# Nanobody mutations against a bacterial putative pterin-4-alpha-carbinolamine dehydratase

The target is a putative pterin-4-alpha-carbinolamine dehydratase from bacteria.

Target sequence: MGTGTHQPLTSQRCEACRRDSPRVTADEVSALKPQIPGWELLERDGVDRLEREYKFRDFASALAFTNRIGELAEGEGHHPRVVTEWGKVGVAWWTHKIRGLHRNDFIMAAKTDEIADQLYP

Starting nanobody, numbered sequentially along the chain: QVQLAETGGGLVQPGGARTLSCAASESNIRLARMGWYRQAPGKPRELVAEIFWFGLTFYGDSLKGRFTISRDNAANTVNLQMNNLAPEDTALYYCNAIRLIDDDPEVYWGQGTQVTVSS

Folding the sequences together gives this model.
Amino acid sequence: MGTGTHQPLTSQRCEACRRDSPRVTADEVSALKPQIPGWELLERDGVDRLEREYKFRDFASALAFTNRIGELAEGEGHHPRVVTEWGKVGVAWWTHKIRGLHRNDFIMAAKTDEIADQLYP
Amino acid sequence: QVQLAETGGGLVQPGGARTLSCAASESNIRLARMGWYRQAPGKPRELVAEIFWFGLTFYGDSLKGRFTISRDNAANTVNLQMNNLAPEDTALYYCNAIRLIDDDPEVYWGQGTQVTVSS
């Protein structure tokens, strides 16, 4: 039975993260991943991260989405890799200090999804 | 050492409206986020709304459309317009603000202002 953590990730905020903070465990991923079903957990260059690609009608729409992600990142103090192309935006979240995934990355992925919904419901 | 002062709480009839306001003690610092949380008796504290420096907003479930958050960056003030209030909106409403120091959050809370919706 699910207990305890039914609070939406979009209602949470990023926490301070230290170099010795632990990475998310497999159990934590199992609890959090269902809130961000469109994101892939994958490894690049030894670092686990969350990735998603969003599609848009044109470059202007892709750029608007990119700028809102930037605003989120600056306001949370946690920053992604964003690749903006005509008609699509690729977004990757991970925590550089720990070279892997922290709960913060799941919060940011969920908020990234919310931004997409706000702009193009 | 930022202090947050909430105003605008009180008693309101069902269907009514109310605006909460919160001001930071220092207007010359950048607060990356300002917002409102609420706590009803016997319930956990929950997000009502938050607004980022350039206007990005997030709302608690089912509150968008009834509640609207806005901010004045020059004054470091945030307002919450609450419409069509119902008894389930009765809660202690807390102003919250976050300042980033080298991307690490410093979190500030107000003392809370009570909103009570009763017939």

Every structure here, and every gain, loss or lack of change in binding, is a computed estimate rather than a measurement.

## The CDR loops and the helical face

Round 1 mutates the starting nanobody, our initial template, with Phe58→Trp in CDR2 and Asp103→Asn and Pro105→Trp in CDR3. The variant is expected to be a much weaker binder and is set aside. In the template, Phe58 rests on the target's helical residues Leu72, Lys111 and Glu114, while Asp103 meets Gly77 and Pro105 meets Glu15 and Ala16 in the target's loops. The variant cannot be placed reliably. Either tryptophan might be too bulky, but the mutations cannot be judged separately.

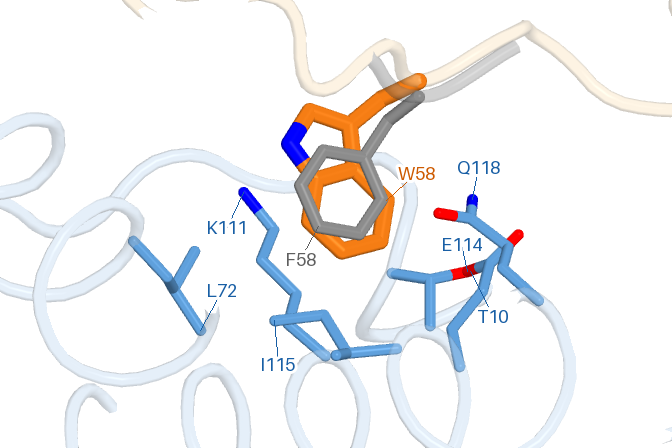
Phe58→Trp near target Leu72, Lys111 and Glu114, with the old side chain in gray, the new one in orange and target residues in blue. The close-ups each come from a single predicted structure, whose polar contacts are dashed; the text goes by what most predictions agree on, which may be fewer bonds.

Round 2 combines Ala32→Asn and Arg33→Ile in CDR1 with Val107→Asp in CDR3. Together they are predicted to improve binding, and all three enter the template. Arg33 had a salt bridge to target Glu76 and a hydrogen bond to the Gly75 backbone, but lay close to the positive Arg13 and Lys111. Ile33 gives up those bonds, plausibly relieves the repulsion, and lies against Arg13 and Gly75.

Asn32 stays on Gly75 and adds a hydrogen bond to the target's Glu74 backbone, while Asp107, like the valine, only grazes Arg13. Elsewhere, binder Glu50 gains a salt bridge to Arg13, and the backbone of binder Arg45 bonds to Gln7.

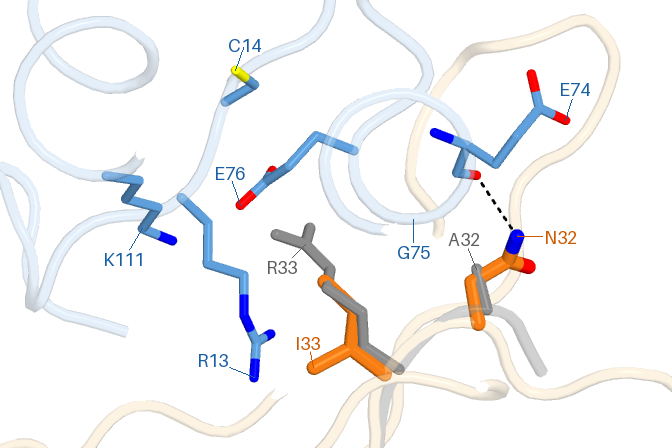
Arg33→Ile and Ala32→Asn near target Arg13, Glu74, Gly75, Glu76 and Lys111.

## CDR2 along the Glu71 helix

Round 3 tries Leu56→Ile, Thr57→Pro and Leu100→Phe, a set predicted to impair binding severely, so the template stays. Leu56 ordinarily sits against target Glu71, Leu72 and Ile115, with its backbone hydrogen-bonded to Glu71. The Thr57 backbone bonds to Gln118, and Leu100 in CDR3 touches Glu76. No dependable complex emerges. Proline lacks an amide hydrogen and restricts the backbone, which could disturb this bonded stretch.

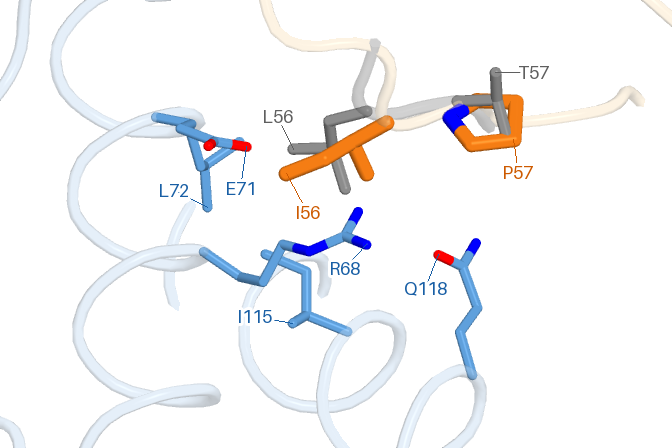
Leu56→Ile and Thr57→Pro beside target Glu71, Leu72, Ile115 and Gln118.

With Leu56→Trp, Thr57→Leu and Asp103→Tyr, round 4 is expected to give a far weaker binder and is discarded. Its binding position is uncertain. Asp103 only brushes target Gly77 in this template, so suspicion falls more on CDR2, where tryptophan may not fit the space that leucine fills.

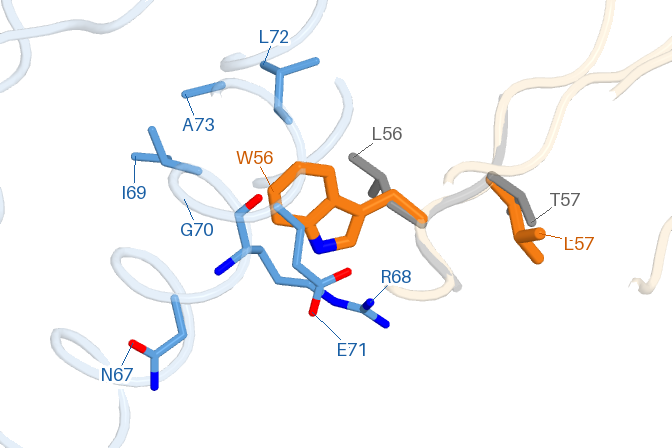
Leu56→Trp and Thr57→Leu, laid onto the template's pose, near target Arg68, Glu71 and Leu72.

Round 5 pairs Glu50→Gln with Leu56→Tyr. The pair is predicted to impair binding greatly and is not kept. Although Glu50 lies near the target's negative Glu76, it forms salt bridges with both Arg13 and Lys111, which neutral glutamine cannot do. Tyrosine also brings a ring into the leucine's site. With no trustworthy model of the complex, either could be responsible.

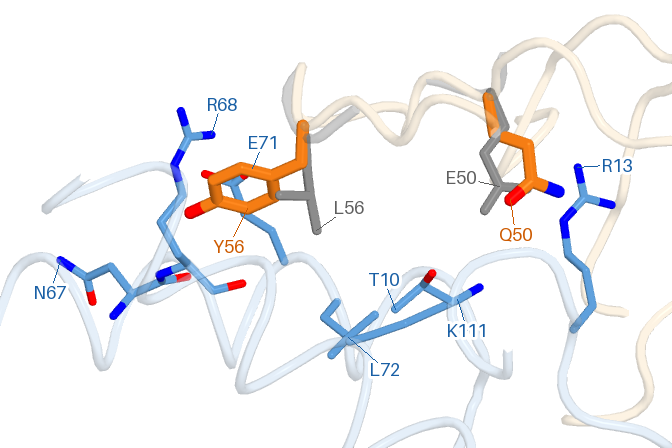
Leu56→Tyr and Glu50→Gln, laid onto the template's pose, near target Arg13, Glu71, Leu72 and Lys111.

Round 6 makes a single CDR2 mutation, Trp53→Met. The result is expected to be a much stronger binder and becomes the template. Tryptophan had no consistent contact with the target, and methionine only skims Glu71, so direct contact hardly explains the gain.

The neighbors change more. Binder Phe52 now reaches Glu71, and the Phe54 backbone hydrogen-bonds to target Arg68 and Glu71, although the Arg45 bond to Gln7 is lost. A smaller, more flexible side chain may let CDR2 settle better against the helix.

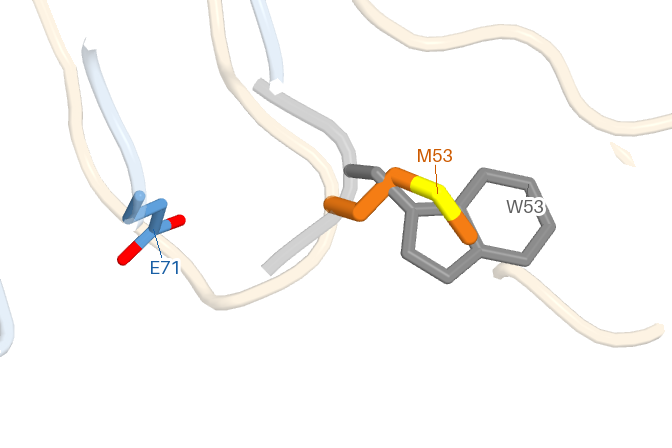
Trp53→Met beside target Glu71.

## Around target Arg13, Gly75 and Glu76

Round 7 introduces Glu50→Gln, Phe52→Lys and Asp107→Met, which are predicted to impair binding sharply and are dropped. In the template, Asp107 now joins Glu50 in pairing with target Arg13, and the Phe52 ring covers Glu71, Leu72, Gly75 and Glu76. The variant finds no convincing position. It removes two negative charges and adds a positive one near Arg13 and Lys111, probably a poor match.

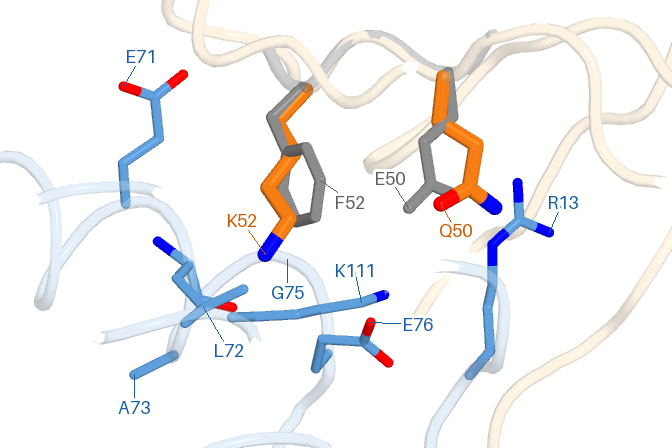
Phe52→Lys and Glu50→Gln, laid onto the template's pose, near target Arg13, Leu72, Glu76 and Lys111.

In round 8, Ile33→Asn, Leu100→Ile and Asp104→Glu yield what is expected to be a much weaker binder, leaving the template unchanged. Asn33 loses the isoleucine's contact with target Arg13 and scarcely reaches Gly75. Ile100 touches Gly77 instead of Glu76, and binder Asp103 loses Gly77. Asp104 only grazed Ala16, whereas Glu104 forms a salt bridge with target Lys97. That new bridge apparently cannot make up for the lost packing.

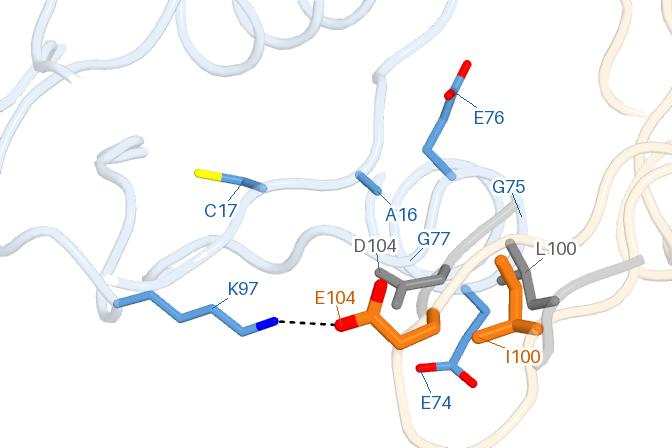
Leu100→Ile and Asp104→Glu near target Ala16, Glu76, Gly77 and Lys97.

Round 9 brings Phe52→Trp and Phe54→Asn. These are predicted to impair binding heavily and go no further. The modelled placement is unreliable, leaving only inference: tryptophan may be too broad for the Phe52 site, and asparagine could keep the backbone bonds of Phe54 but not its ring contact with target Glu71.

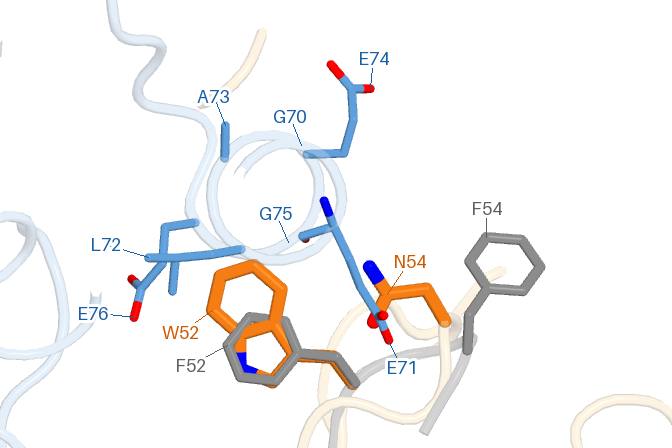
Phe52→Trp and Phe54→Asn, laid onto the template's pose, along target Glu71, Leu72, Gly75 and Glu76.

The round 10 variant, with Ile33→Ser and Asp103→Ser, is expected to be a far weaker binder and is rejected. Ser33 leaves target Gly75 and hardly touches Arg13, Ser103 loosens the contact with Gly77, and binder Phe52 slips off Leu72. Binder Tyr37 gains a hydrogen bond to Arg13 and Leu100 reaches Gly77, seemingly without compensating. As in round 8, a small polar residue appears to leave position 33 underfilled.

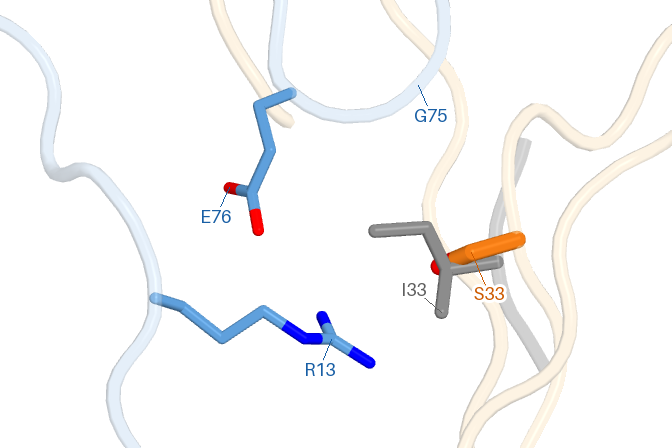
Ile33→Ser near target Arg13, Gly75 and Glu76.

## The Leu72 patch and the neighboring loops

Round 11 tests Phe58→Asp alone. It is predicted to impair binding drastically, so phenylalanine stays. No credible complex is modelled, and here one mutation is accountable. The ring lay on target Leu72, Lys111 and Glu114, probably using the hydrocarbon portions of the two charged side chains. Aspartate would lose that nonpolar contact and could be repelled by Glu114, despite the nearby lysine.

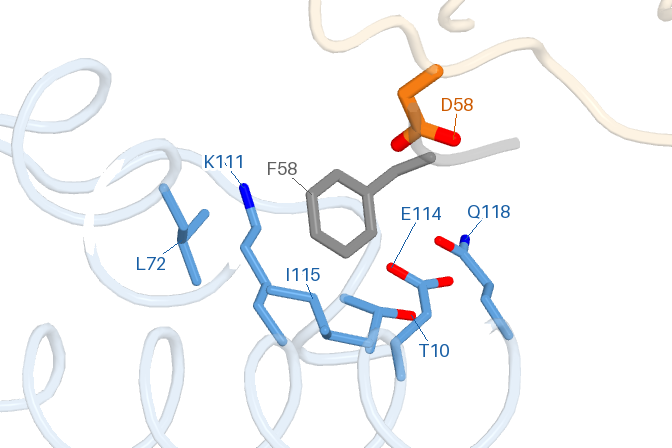
Phe58→Asp facing target Leu72, Lys111 and Glu114.

Round 12 applies Phe52→Met, Phe58→Leu and Ile98→Pro. The product is expected to be a much weaker binder and is abandoned. It has no well-defined position on the target. Both rings that meet target Leu72 are gone, and staying hydrophobic may not be enough to replace them. However, proline could also distort CDR3 where Ile98 leans on Arg13.

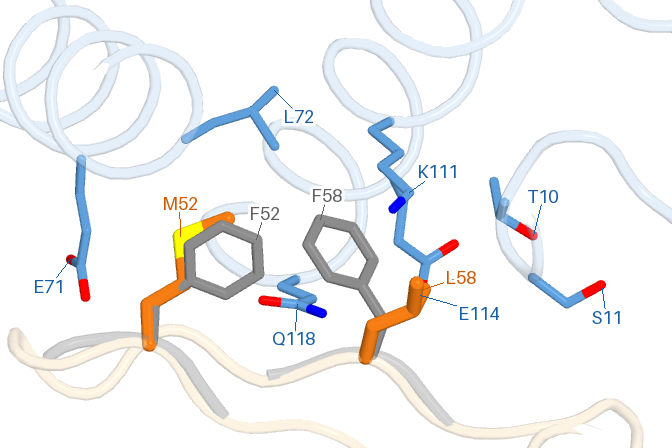
Phe58→Leu and Phe52→Met, laid onto the template's pose, near target Glu71, Leu72, Lys111 and Glu114.

Round 13 makes the CDR3 mutation Pro105→Ile, which is predicted to leave binding about the same, and the template keeps proline. Pro105 here touches target Ala16, while isoleucine reaches Glu15 as well. Meanwhile, binder Asp103 loses its Gly77 contact and Asp107 its salt bridge with Arg13. The gain and losses may roughly cancel.

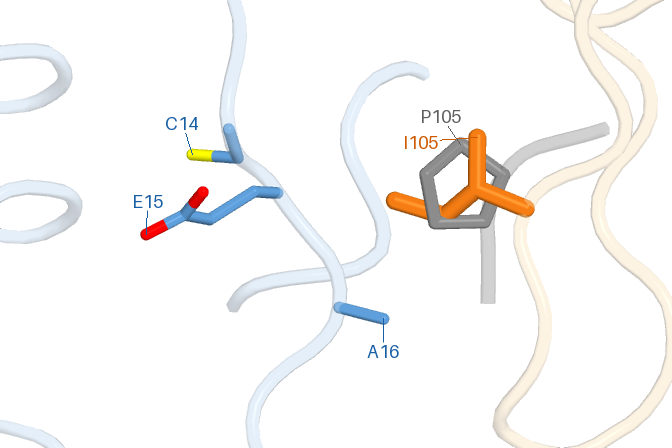
Pro105→Ile beside target Cys14, Glu15 and Ala16.

Round 14 joins Ile33→Leu and Phe58→Tyr. The combination is predicted to impair binding markedly and is not adopted. Both mutations are chemically conservative, yet the complex can no longer be modelled with confidence. Leucine's different branching might fit poorly against target Arg13 and Gly75, or the added hydroxyl might be unwelcome near Leu72, Lys111 and Glu114.

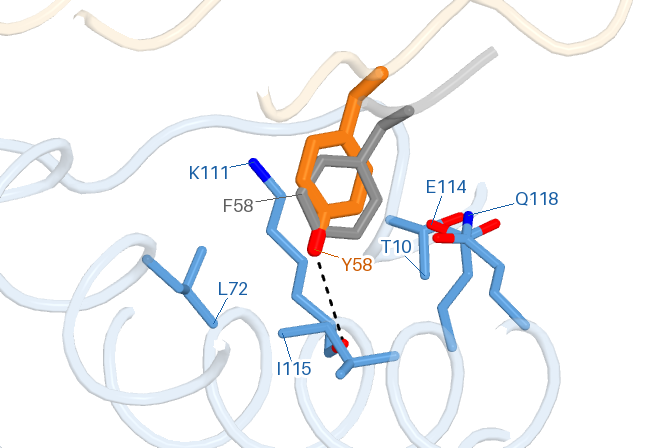
Phe58→Tyr near target Leu72, Lys111 and Glu114.

## Where CDR2 and CDR3 meet the target

Phe52→Thr and Leu100→Ile make up round 15, whose variant is expected to be a far weaker binder and is passed over. Its placement is unresolved. Leu100 contacts only target Glu76, whereas Phe52 spans the helix from Glu71 to Glu76, a surface that threonine is probably too short to cover.

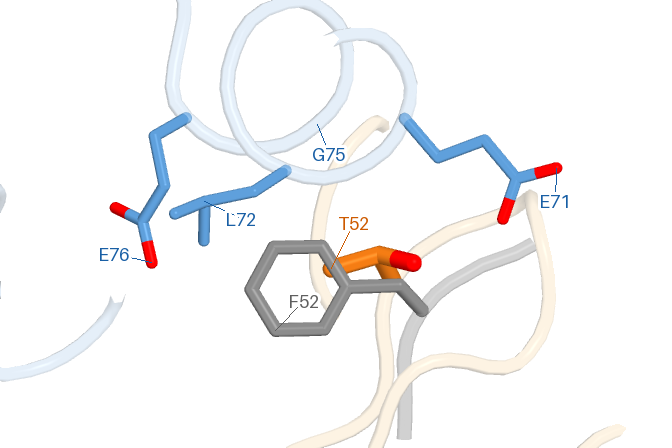
Phe52→Thr against target Glu71, Leu72, Gly75 and Glu76.

Round 16 combines Phe52→Tyr with Ile98→Arg. The pair is predicted to improve binding, and both join the template. Tyr52 preserves the ring's contacts with target Glu71, Leu72, Gly75 and Glu76 and adds hydrogen bonds to Glu76 and Lys111. Unlike the earlier replacements here, it keeps the phenyl ring's shape.

Arg98 still lies against target Arg13, as isoleucine did, and adds a salt bridge to Glu76 and a hydrogen bond to the Cys14 backbone. It also brings positive charge close to Arg13, a cost that the new bonds may outweigh. Neither mutation can claim the gain alone.

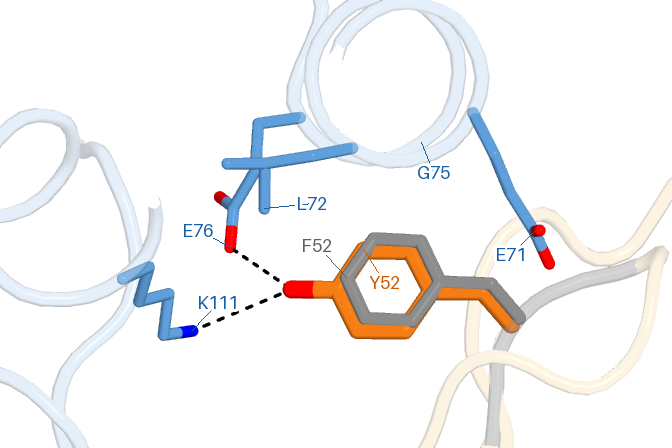
Phe52→Tyr near target Glu71, Leu72, Gly75, Glu76 and Lys111.

Round 17 introduces Leu56→Arg, Phe58→Glu and Asp107→Trp. This design is expected to be a much weaker binder, so the template stands. No reliable arrangement is found. Two nonpolar residues that cover target Leu72 become charged, and Asp107 can no longer pair with Arg13. The acid at position 58 echoes round 11, though all three mutations may contribute.

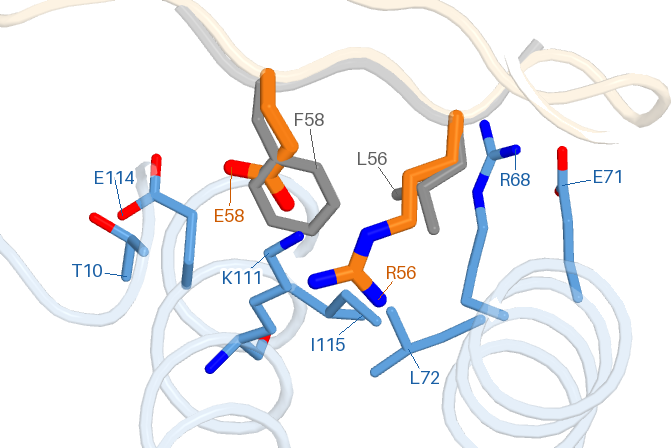
Leu56→Arg and Phe58→Glu, laid onto the template's pose, near target Glu71, Leu72, Lys111, Glu114 and Ile115.

In round 18, Leu100→Ile and Asp103→Gly are predicted to have little net effect on binding, and neither is retained. Ile100 keeps the contact with target Glu76 and extends to Gly77, which Gly103 now scarcely meets. Isoleucine is tolerated in this setting, suggesting that its partner mutations drove the predicted losses in rounds 8 and 15.

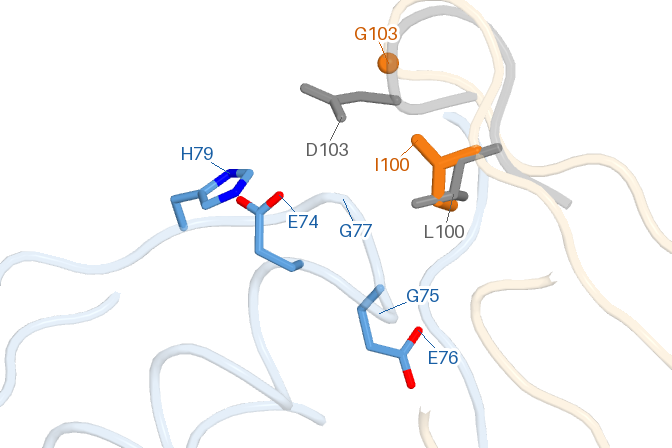
Leu100→Ile and Asp103→Gly near target Glu76, Gly77 and His79.

## What this target wants from a binder

The best design is the round 16 template, carrying Ala32→Asn, Arg33→Ile, Phe52→Tyr, Trp53→Met, Ile98→Arg and Val107→Asp. Its interface is modelled with confidence, and it is expected to be a much stronger binder than the starting nanobody.

Its sequence: QVQLAETGGGLVQPGGARTLSCAASESNIRLNIMGWYRQAPGKPRELVAEIYMFGLTFYGDSLKGRFTISRDNAANTVNLQMNNLAPEDTALYYCNARRLIDDDPEDYWGQGTQVTVSS

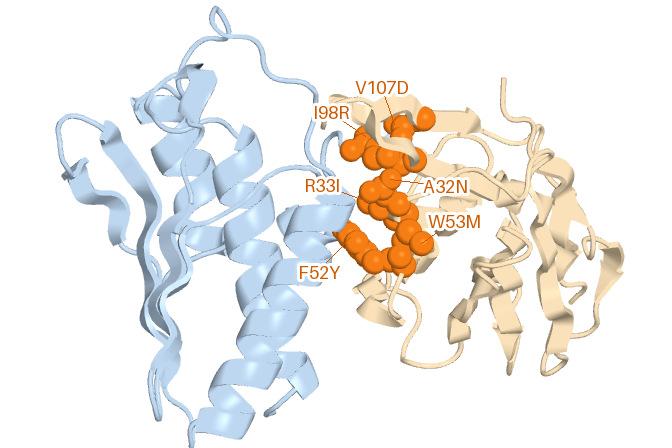
The whole final complex, with the target in pale blue, the binder in pale orange and the side chains that differ from the start as orange spheres.

The predictions favor a CDR2 fitted closely to the target's helices. Binder position 52 suits a phenyl ring, with tyrosine able to bond to Glu76 and Lys111. Leu56 and Phe58 provide nonpolar cover around Leu72, while the backbone from Phe54 to Thr57 bonds to Glu71 and Gln118. At position 53, methionine is preferred to tryptophan despite making little contact itself.

Around target Arg13 and Glu76, the favored pattern mixes packing with paired charges. Binder Ile33 lies on Arg13 and Gly75, Asn32 bonds to the Glu74 backbone, Glu50 pairs with Arg13 and Lys111, Asp107 with Arg13, and Arg98 with Glu76. CDR3 positions 100, 103 and 105 appear more forgiving.

The predictions argue against an acid at position 58. More tentatively, because these mutations came in groups, they also argue against replacing Leu56 or Phe58 at all, neutralizing Glu50, putting a small polar residue at 33, or giving up the phenyl ring at 52.